The target is a SAM-dependent MTase RsmB/NOP-type domain-containing protein from Bacteroidota, possibly just one domain of it.

Target sequence: MAKLLENQGILSQDPGPNYPSALVLSRQNIFQNDLFKSGFFEVQDANSQLIAPFLDVQAGMRVIDACAGAGGKSLHLAALMKNKGTLLCLDKEAYKLNELRNRSSRAGVSIIETRPIESTKTIKRLHRSCDRLLLDVPCSGLGVLRRNPDAKWKLSPSFISEIHTIQAQILSQYSEMLKPGGKLVYATCSILPSENQKQVSSFLEASKNFELEEESTIWPDQKGFDGFYMARLTRKNN

Starting minibinder sequence: SLSIEEKVEILDSLNDEQGHMFLRMLFHNIFASGGSLKTFVEVLERMEEKFKRRGLEDSEGFKVLLDFLEVMRKELEEANQ

Predicted complex (target, then binder):
Amino acid sequence: MAKLLENQGILSQDPGPNYPSALVLSRQNIFQNDLFKSGFFEVQDANSQLIAPFLDVQAGMRVIDACAGAGGKSLHLAALMKNKGTLLCLDKEAYKLNELRNRSSRAGVSIIETRPIESTKTIKRLHRSCDRLLLDVPCSGLGVLRRNPDAKWKLSPSFISEIHTIQAQILSQYSEMLKPGGKLVYATCSILPSENQKQVSSFLEASKNFELEEESTIWPDQKGFDGFYMARLTRKNN
Amino acid sequence: SLSIEEKVEILDSLNDEQGHMFLRMLFHNIFASGGSLKTFVEVLERMEEKFKRRGLEDSEGFKVLLDFLEVMRKELEEANQ
Repeated sequence: MAKLLENQGILSQDPGPNYPSALVLSRQNIFQNDLFKSGFFEVQDANSQLIAPFLDVQAGMRVIDACAGAGGKSLHLAALMKNKGTLLCLDKEAYKLNELRNRSSRAGVSIIETRPIESTKTIKRLHRSCDRLLLDVPCSGLGVLRRNPDAKWKLSPSFISEIHTIQAQILSQYSEMLKPGGKLVYATCSILPSENQKQVSSFLEASKNFELEEESTIWPDQKGFDGFYMARLTRKNN
Repeated sequence: SLSIEEKVEILDSLNDEQGHMFLRMLFHNIFASGGSLKTFVEVLERMEEKFKRRGLEDSEGFKVLLDFLEVMRKELEEANQ
């Protein structure tokens, strides 16, 4: 792991009197190294570990992770809840929830229930049911250096437009699962404003029942940590 | 750091998937160095100009560049609103 990052850093250093030749050889080495492309770095996202604590969960709460995937953040949430309460993990892709269940069983977690999202009825039956709601939504991954299994590598105008539609739909529809007085976190692995601040502000303009409590953008840095965005919203009691 | 000509030469040598990964890495490095979305758009525009001057417009790398540029120009326009 660290040697691959050091090789990338070495490529950015001036190797002395033959700058162009050293850069050409270094470029070939980077793109010939399948470890970067194979997702070898997927497990080391230290920055995304800030999202679960940001939701402000407590033992005994009813919590929904609405885009749970294979459950990395779900397991983190369960640990923060001290394995007490209920944690409902939803995803449109039922096969991802199989891996989440296997991981939950191996970790000895008893509070996780999985439920595939089969239609809008799945969400509607859960209206006003949770104290805390995590919306870790599909995104472009613009800010991620490492390969993410859920991130698309290709970026096009049609792809980003589709992502914006999905993000807006999730925020508008899934937010209704939150109880009055509850908190949700909207999070992406992107630093593009159109996926982040604009989505949140557009939602708040359309949904006067919600207000922004806190938001944070974590920028990529020279140590290779990924960028991401998170916003915590509260649902008003009125 | 890489010159615009070196960036063009690299991108021109890459297939579609590799080109996307290269531009994502360039994006990351620009922000990690204190750059901005505007900085990235300017770099892409200078690369576009060099591709055209060298007659490399048929390459997969150039097509990837144009997709990034269109997306990022829209991002920059919306950020200024």

All structures and binding outcomes here are computational predictions, not measurements.

## Step 1: H20F

The H20F variant is predicted to associate with the target far less readily than its parent, the best design so far. Binder H20, on helix 2, lies against target W153, K154 and L155 and hydrogen-bonds to the L155 backbone. Phenylalanine reaches target L142 but loses K154 and cannot make that bond. The pose shifts, and binder R24 loses hydrogen bonds to the backbone of target S140 and W153. The site appears to need a polar ring. H20 stays.

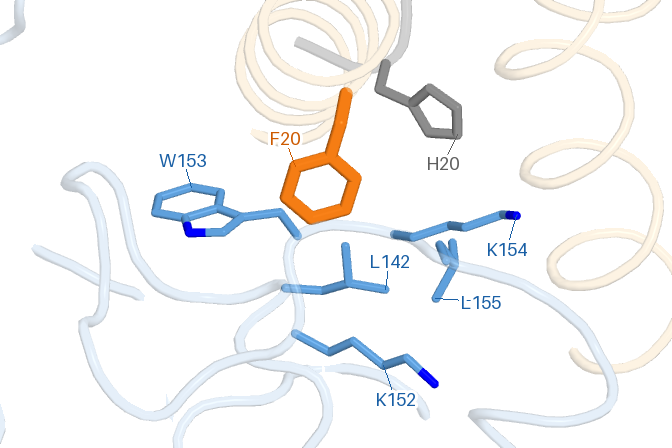
H20F beside target L142, K152, W153, K154 and L155, with the old side chain gray, the new one orange and target residues blue. In every panel, a dashed line is a polar contact in that particular model; the discussion ignores those that don't recur across predictions.

## Step 2: E9D

In this model, E9D leaves the binder about as good at binding as the parent. Neither acid makes a lasting target contact from this helix 1 position, which probably explains why shortening it matters little. The pose moves and binder A32 meets target P220, without evident benefit. E9 stays.

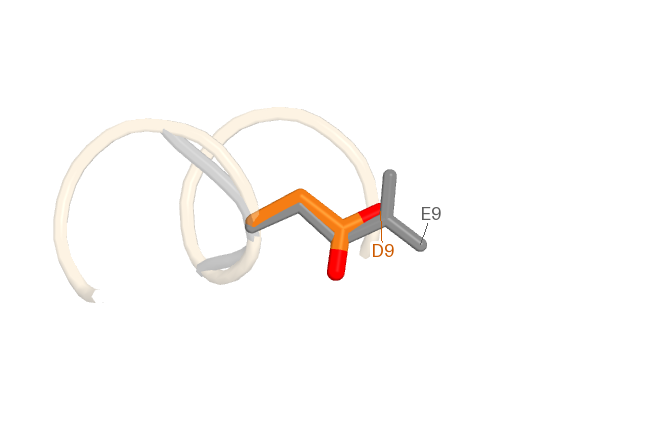
E9D, with the old binder laid onto the new pose and no target residue near enough to draw.

## Step 3: F68W

From what the model says, F68W likely enhances binding. Binder F68, on helix 4, rests against target L155. In a shifted pose, tryptophan keeps that contact and also reaches target L142. The larger ring plausibly covers more nonpolar surface by spanning the leucines. This variant becomes the parent.

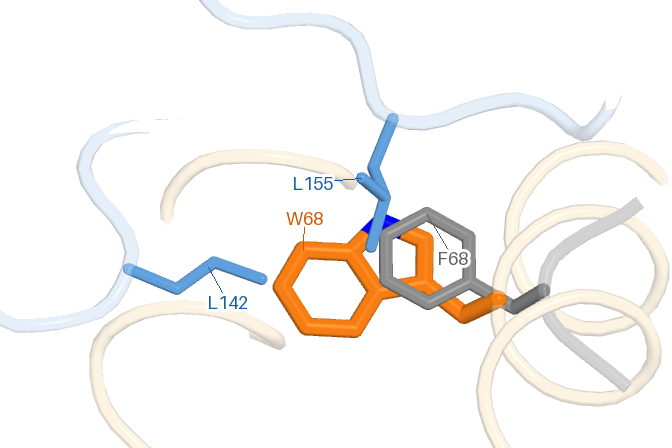
F68W with target L142 and L155.

## Step 4: L2S

With L2S, the binder is expected to bind much as before. Position 2 lies in a loop at the binder's N-terminus, where neither leucine nor serine holds a steady contact with the target. Trading a greasy side chain for a small polar one seems immaterial here, and L2 stays.

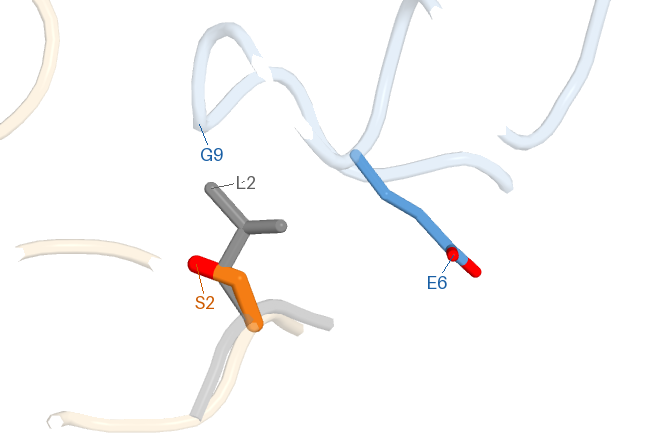
L2S near target E6 and G9, with the old binder laid onto the new pose.

## Step 5: E17A

The E17A variant is predicted to associate about as readily as the parent. Binder E17, on helix 2, only grazes target R147 and W153, and alanine has no persistent contact in the shifted pose. Although an acid near an arginine looks useful, this one apparently contributes little. The parent is unchanged.

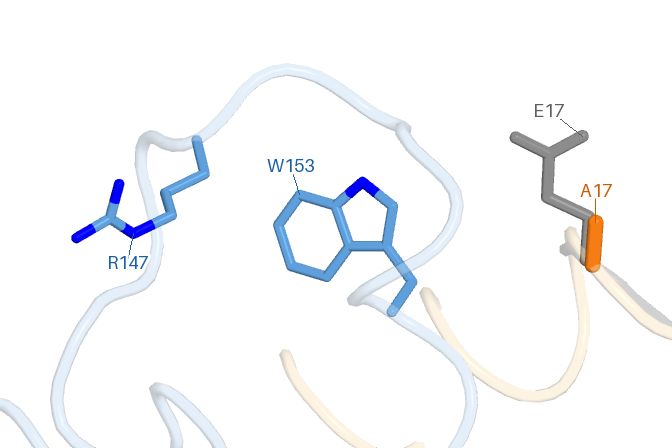
E17A with target R147 and W153.

## Step 6: F31Y

In this model, F31Y leaves the binder far worse at binding. Binder F31, on helix 2, sits against target I191, W219 and P220. Tyrosine retains I191 and W219 but loses P220, the pose moves, and binder F27 parts from target L192. The added hydroxyl may be too bulky or too polar for this hydrophobic patch. F31 stays.

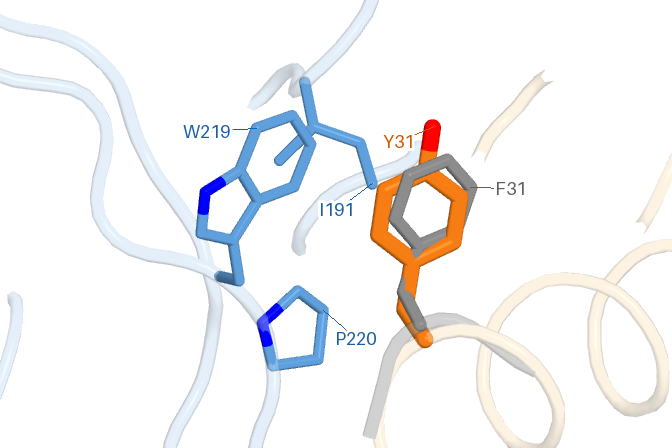
F31Y with target I191, W219 and P220.

## Step 7: E17Y

The model suggests that E17Y has little effect on binding. Where glutamate only brushed target R147 and W153, tyrosine hydrogen-bonds to the arginine and leans on the tryptophan. The pose shifts, and binder D16 also meets W153. These additions bring no clear gain, so as with alanine, position 17 looks peripheral. E17 stays.

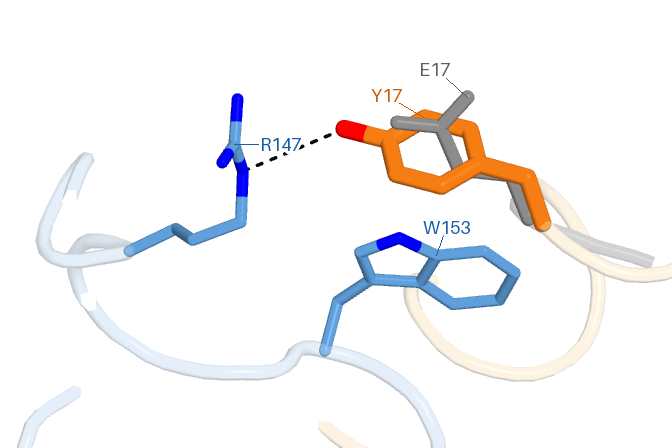
E17Y with target R147 and W153.

## Step 8: A32H+E75L

Carrying A32H+E75L, the binder is expected to bind far less readily. In the parent, binder A32 on helix 2 touches target P220 and D221. Binder E75 on helix 4 lies against target L192 and S194, hydrogen-bonding to both the backbone and side chain of S194.

The variant cannot be placed reliably on the target, so its contacts are unknown. Histidine might crowd the loop, and leucine cannot form the glutamate's hydrogen bonds, but their effects cannot be separated. Neither is kept.

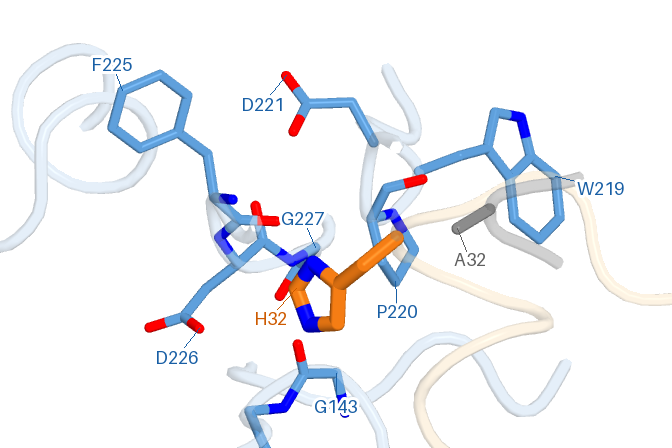
A32H laid onto the parent's pose, with target G143, V144, W219, P220, D221, F225, D226 and G227.

## Step 9: I30V

The I30V variant is predicted to associate roughly as readily as the parent. Binder position 30 is on helix 2, next to F31, yet neither isoleucine nor valine consistently touches the target. The pose shifts, but losing a methyl group here seems to be tolerated. I30 stays.

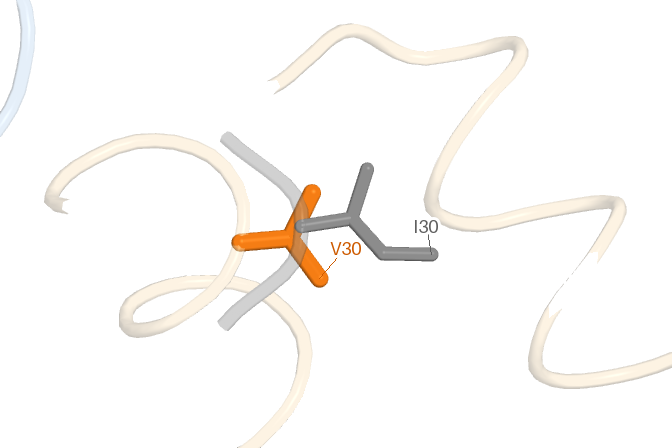
I30V, with no target residue close enough to be drawn.

## Step 10: D16E+D67N

In this model, D16E+D67N makes the binder better at binding. On helix 2, the longer E16 preserves the salt bridge to target K154 and now also lies along that lysine. On helix 4, the neutral N67 keeps the aspartate's contact with target S156 but loses P157.

As the pose shifts, binder M21 and R24 reach target P149, and R24 gives up target L142 while gaining a hydrogen bond to the V144 backbone. Longer reach at 16, charge removal at 67 or the rearrangement could each contribute. Both substitutions enter the new parent.

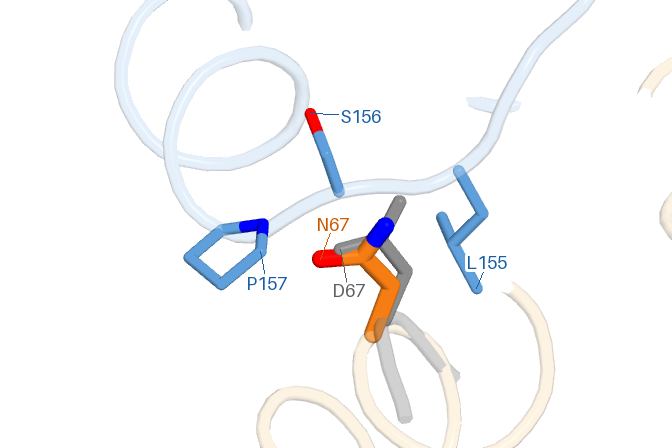
D67N with target L155, S156 and P157.

## Step 11: F31V

From what the model says, F31V likely diminishes binding greatly. Valine still touches target I191, W219 and P220, as phenylalanine did. Binder M21 and R24 lose target P149, and R24 loses its V144 bond, although R24 and binder H28 gain backbone hydrogen bonds to target S140 and L142, respectively.

The unchanged partners at 31 do not explain the drop, but valine probably fills the space less completely. Taken with tyrosine, this suggests a close fit for a plain phenyl ring. F31 stays.

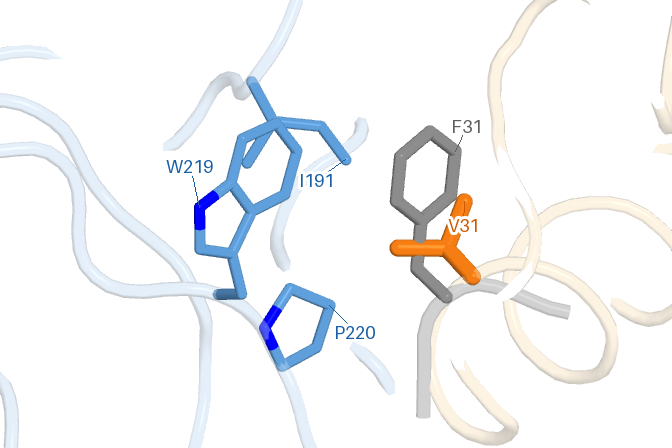
F31V with target I191, W219 and P220.

## Step 12: A32L+V71T

With A32L+V71T, the binder is expected to bind much less readily. Binder L32 keeps target D221, adds P220 and hydrogen-bonds through its backbone to Q222. On helix 4, binder V71 had nestled among target L155, S156, P157 and I160, whereas threonine retains only L155.

Elsewhere, binder H28 gains a bond to the target L142 backbone, M21 and R24 lose target P149, and E16 packs less against target K154. A hydroxyl in the largely nonpolar site at 71 is a plausible cause, but neither substitution is tested alone. Both are dropped.

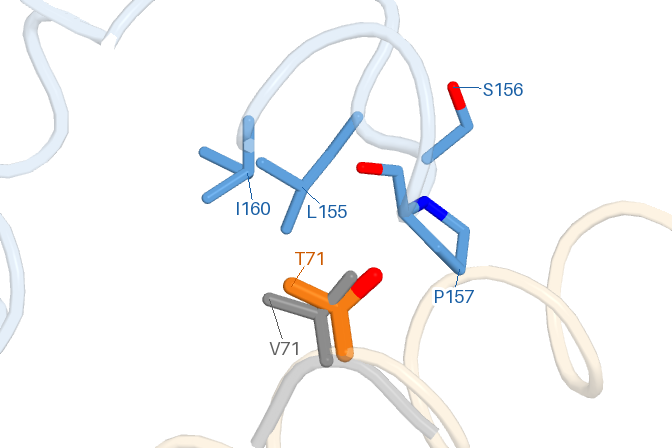
V71T with target L155, S156, P157 and I160.

## Step 13: E75K

The E75K variant is predicted to associate far less readily than the parent. Binder E75 lies against target L192, P193 and S194 and hydrogen-bonds to S194, at the start of a target helix. With lysine, no dependable pose emerges. Exposed backbone NH groups at helix starts generally favor an acid, and lysine reverses the charge and cannot accept their hydrogen bonds. That may explain the result. E75 stays.

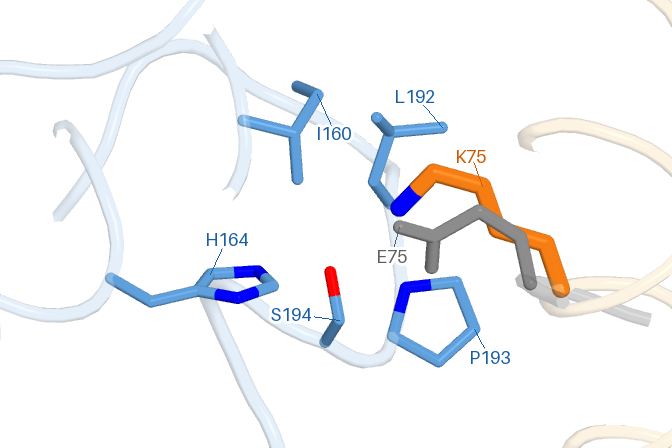
E75K laid onto the parent's pose, with target I160, H164, L192, P193 and S194.

## Step 14: E78I

In this model, E78I leaves the binder better at binding. Binder E78, late in helix 4, touches target P193 and K198, though its salt bridge to K198 in the starting design is absent in the parent. Isoleucine sits against P193 and S194 instead, and its nonpolar side chain may suit the proline ring better.

Binder H28 gains a hydrogen bond to the target L142 backbone and N67 reaches target P157, while H28 and A32 let go of target P220 and D221, respectively. This variant becomes the parent.

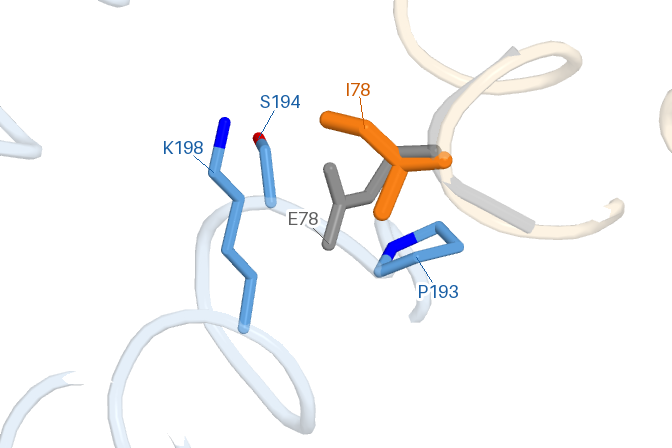
E78I with target P193, S194 and K198.

## Step 15: M21L+N67K

The model suggests that M21L+N67K diminishes binding. Binder M21, on helix 2, lies against target P149 and W153, while leucine loses both and merely skims the target's own F31. Binder K67 keeps target S156 but loses P157.

In the shifted pose, binder E16 loses its salt bridge to target K154 and R24 leaves target P149. New contacts from binder H20 to the target W153 backbone and from A32 to target D221 apparently do not compensate. Branching at 21 or positive charge at 67 could be responsible. Neither is kept.

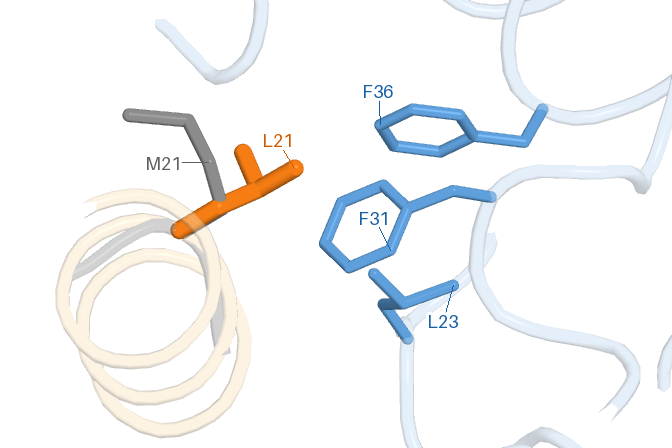
M21L with target L23, F31 and F36, the old binder laid onto the new pose.

## Step 16: E17A

With E17A on the current parent, the binder is expected to bind about as before. Binder E17 now makes only glancing contact with target A151, K152 and K154, and alanine just brushes A151. Binder A32 regains target D221. Again the glutamate seems dispensable, but removing it offers no advantage, so it stays.

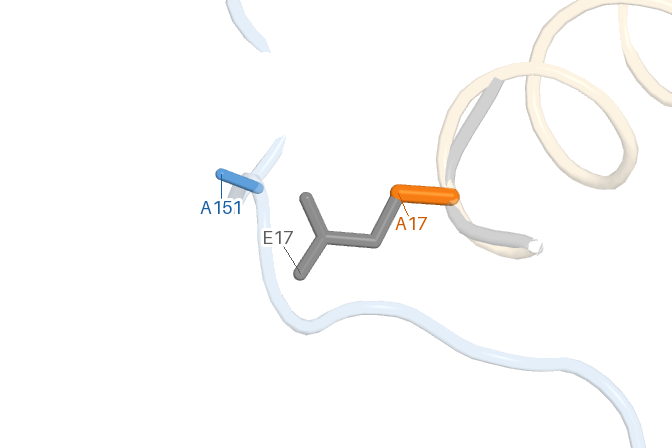
E17A near target A151, with the old binder laid onto the new pose.

## Step 17: E75D

The E75D variant is predicted to associate about as readily as the parent. Aspartate loses target P193 but keeps L192 and the hydrogen bonds to the backbone and side chain of S194. Binder E17 settles against target A151, and A32 against target D221. Set beside lysine and the variant containing leucine, this suggests that the carboxylate matters more than side-chain length. E75 stays.

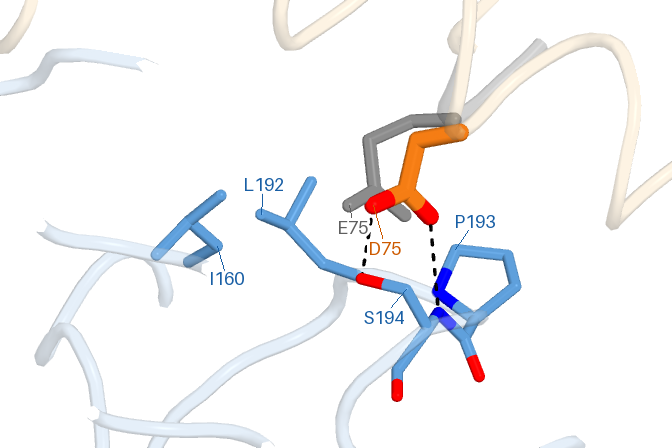
E75D with target I160, L192, P193 and S194.

## The final design and what the target favors

The best design is the step 14 variant, D16E+D67N+F68W+E78I relative to the start. Its predicted binding is far better than the starting design's, and its interface is modelled with confidence.

Final sequence: SLSIEEKVEILDSLNEEQGHMFLRMLFHNIFASGGSLKTFVEVLERMEEKFKRRGLEDSEGFKVLLNWLEVMRKELEIANQ

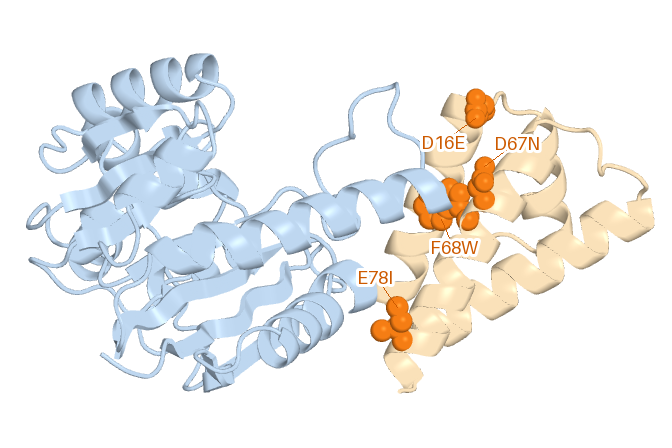
The whole final complex, with the target pale blue, the binder pale orange and side chains that differ from the start as orange spheres.

The predictions favor an interface carried by binder helices 2 and 4. On helix 2, they favor histidine at 20, bonding to the target L155 backbone, and phenylalanine at 31, against target I191, W219 and P220. Binder R24 and H28 bond to the backbone of the target's G141 to V144 loop, and F27 covers target L142, I191 and L192, though these positions were never varied.

On helix 4, they favor tryptophan at 68 against target L142, W153 and L155, an acid of either length at 75 for target S194, and isoleucine at 78 beside target P193. E16 and N67 are supported only as a pair, and the case for flexible M21 and nonpolar V71 also rests on paired substitutions.

The predictions argue against phenylalanine at 20, tyrosine or valine at 31, and lysine at 75, as well as A32H+E75L, A32L+V71T and M21L+N67K. The substitutions tried at binder positions 2, 9, 17 and 30 make little predicted difference, even when they add contacts.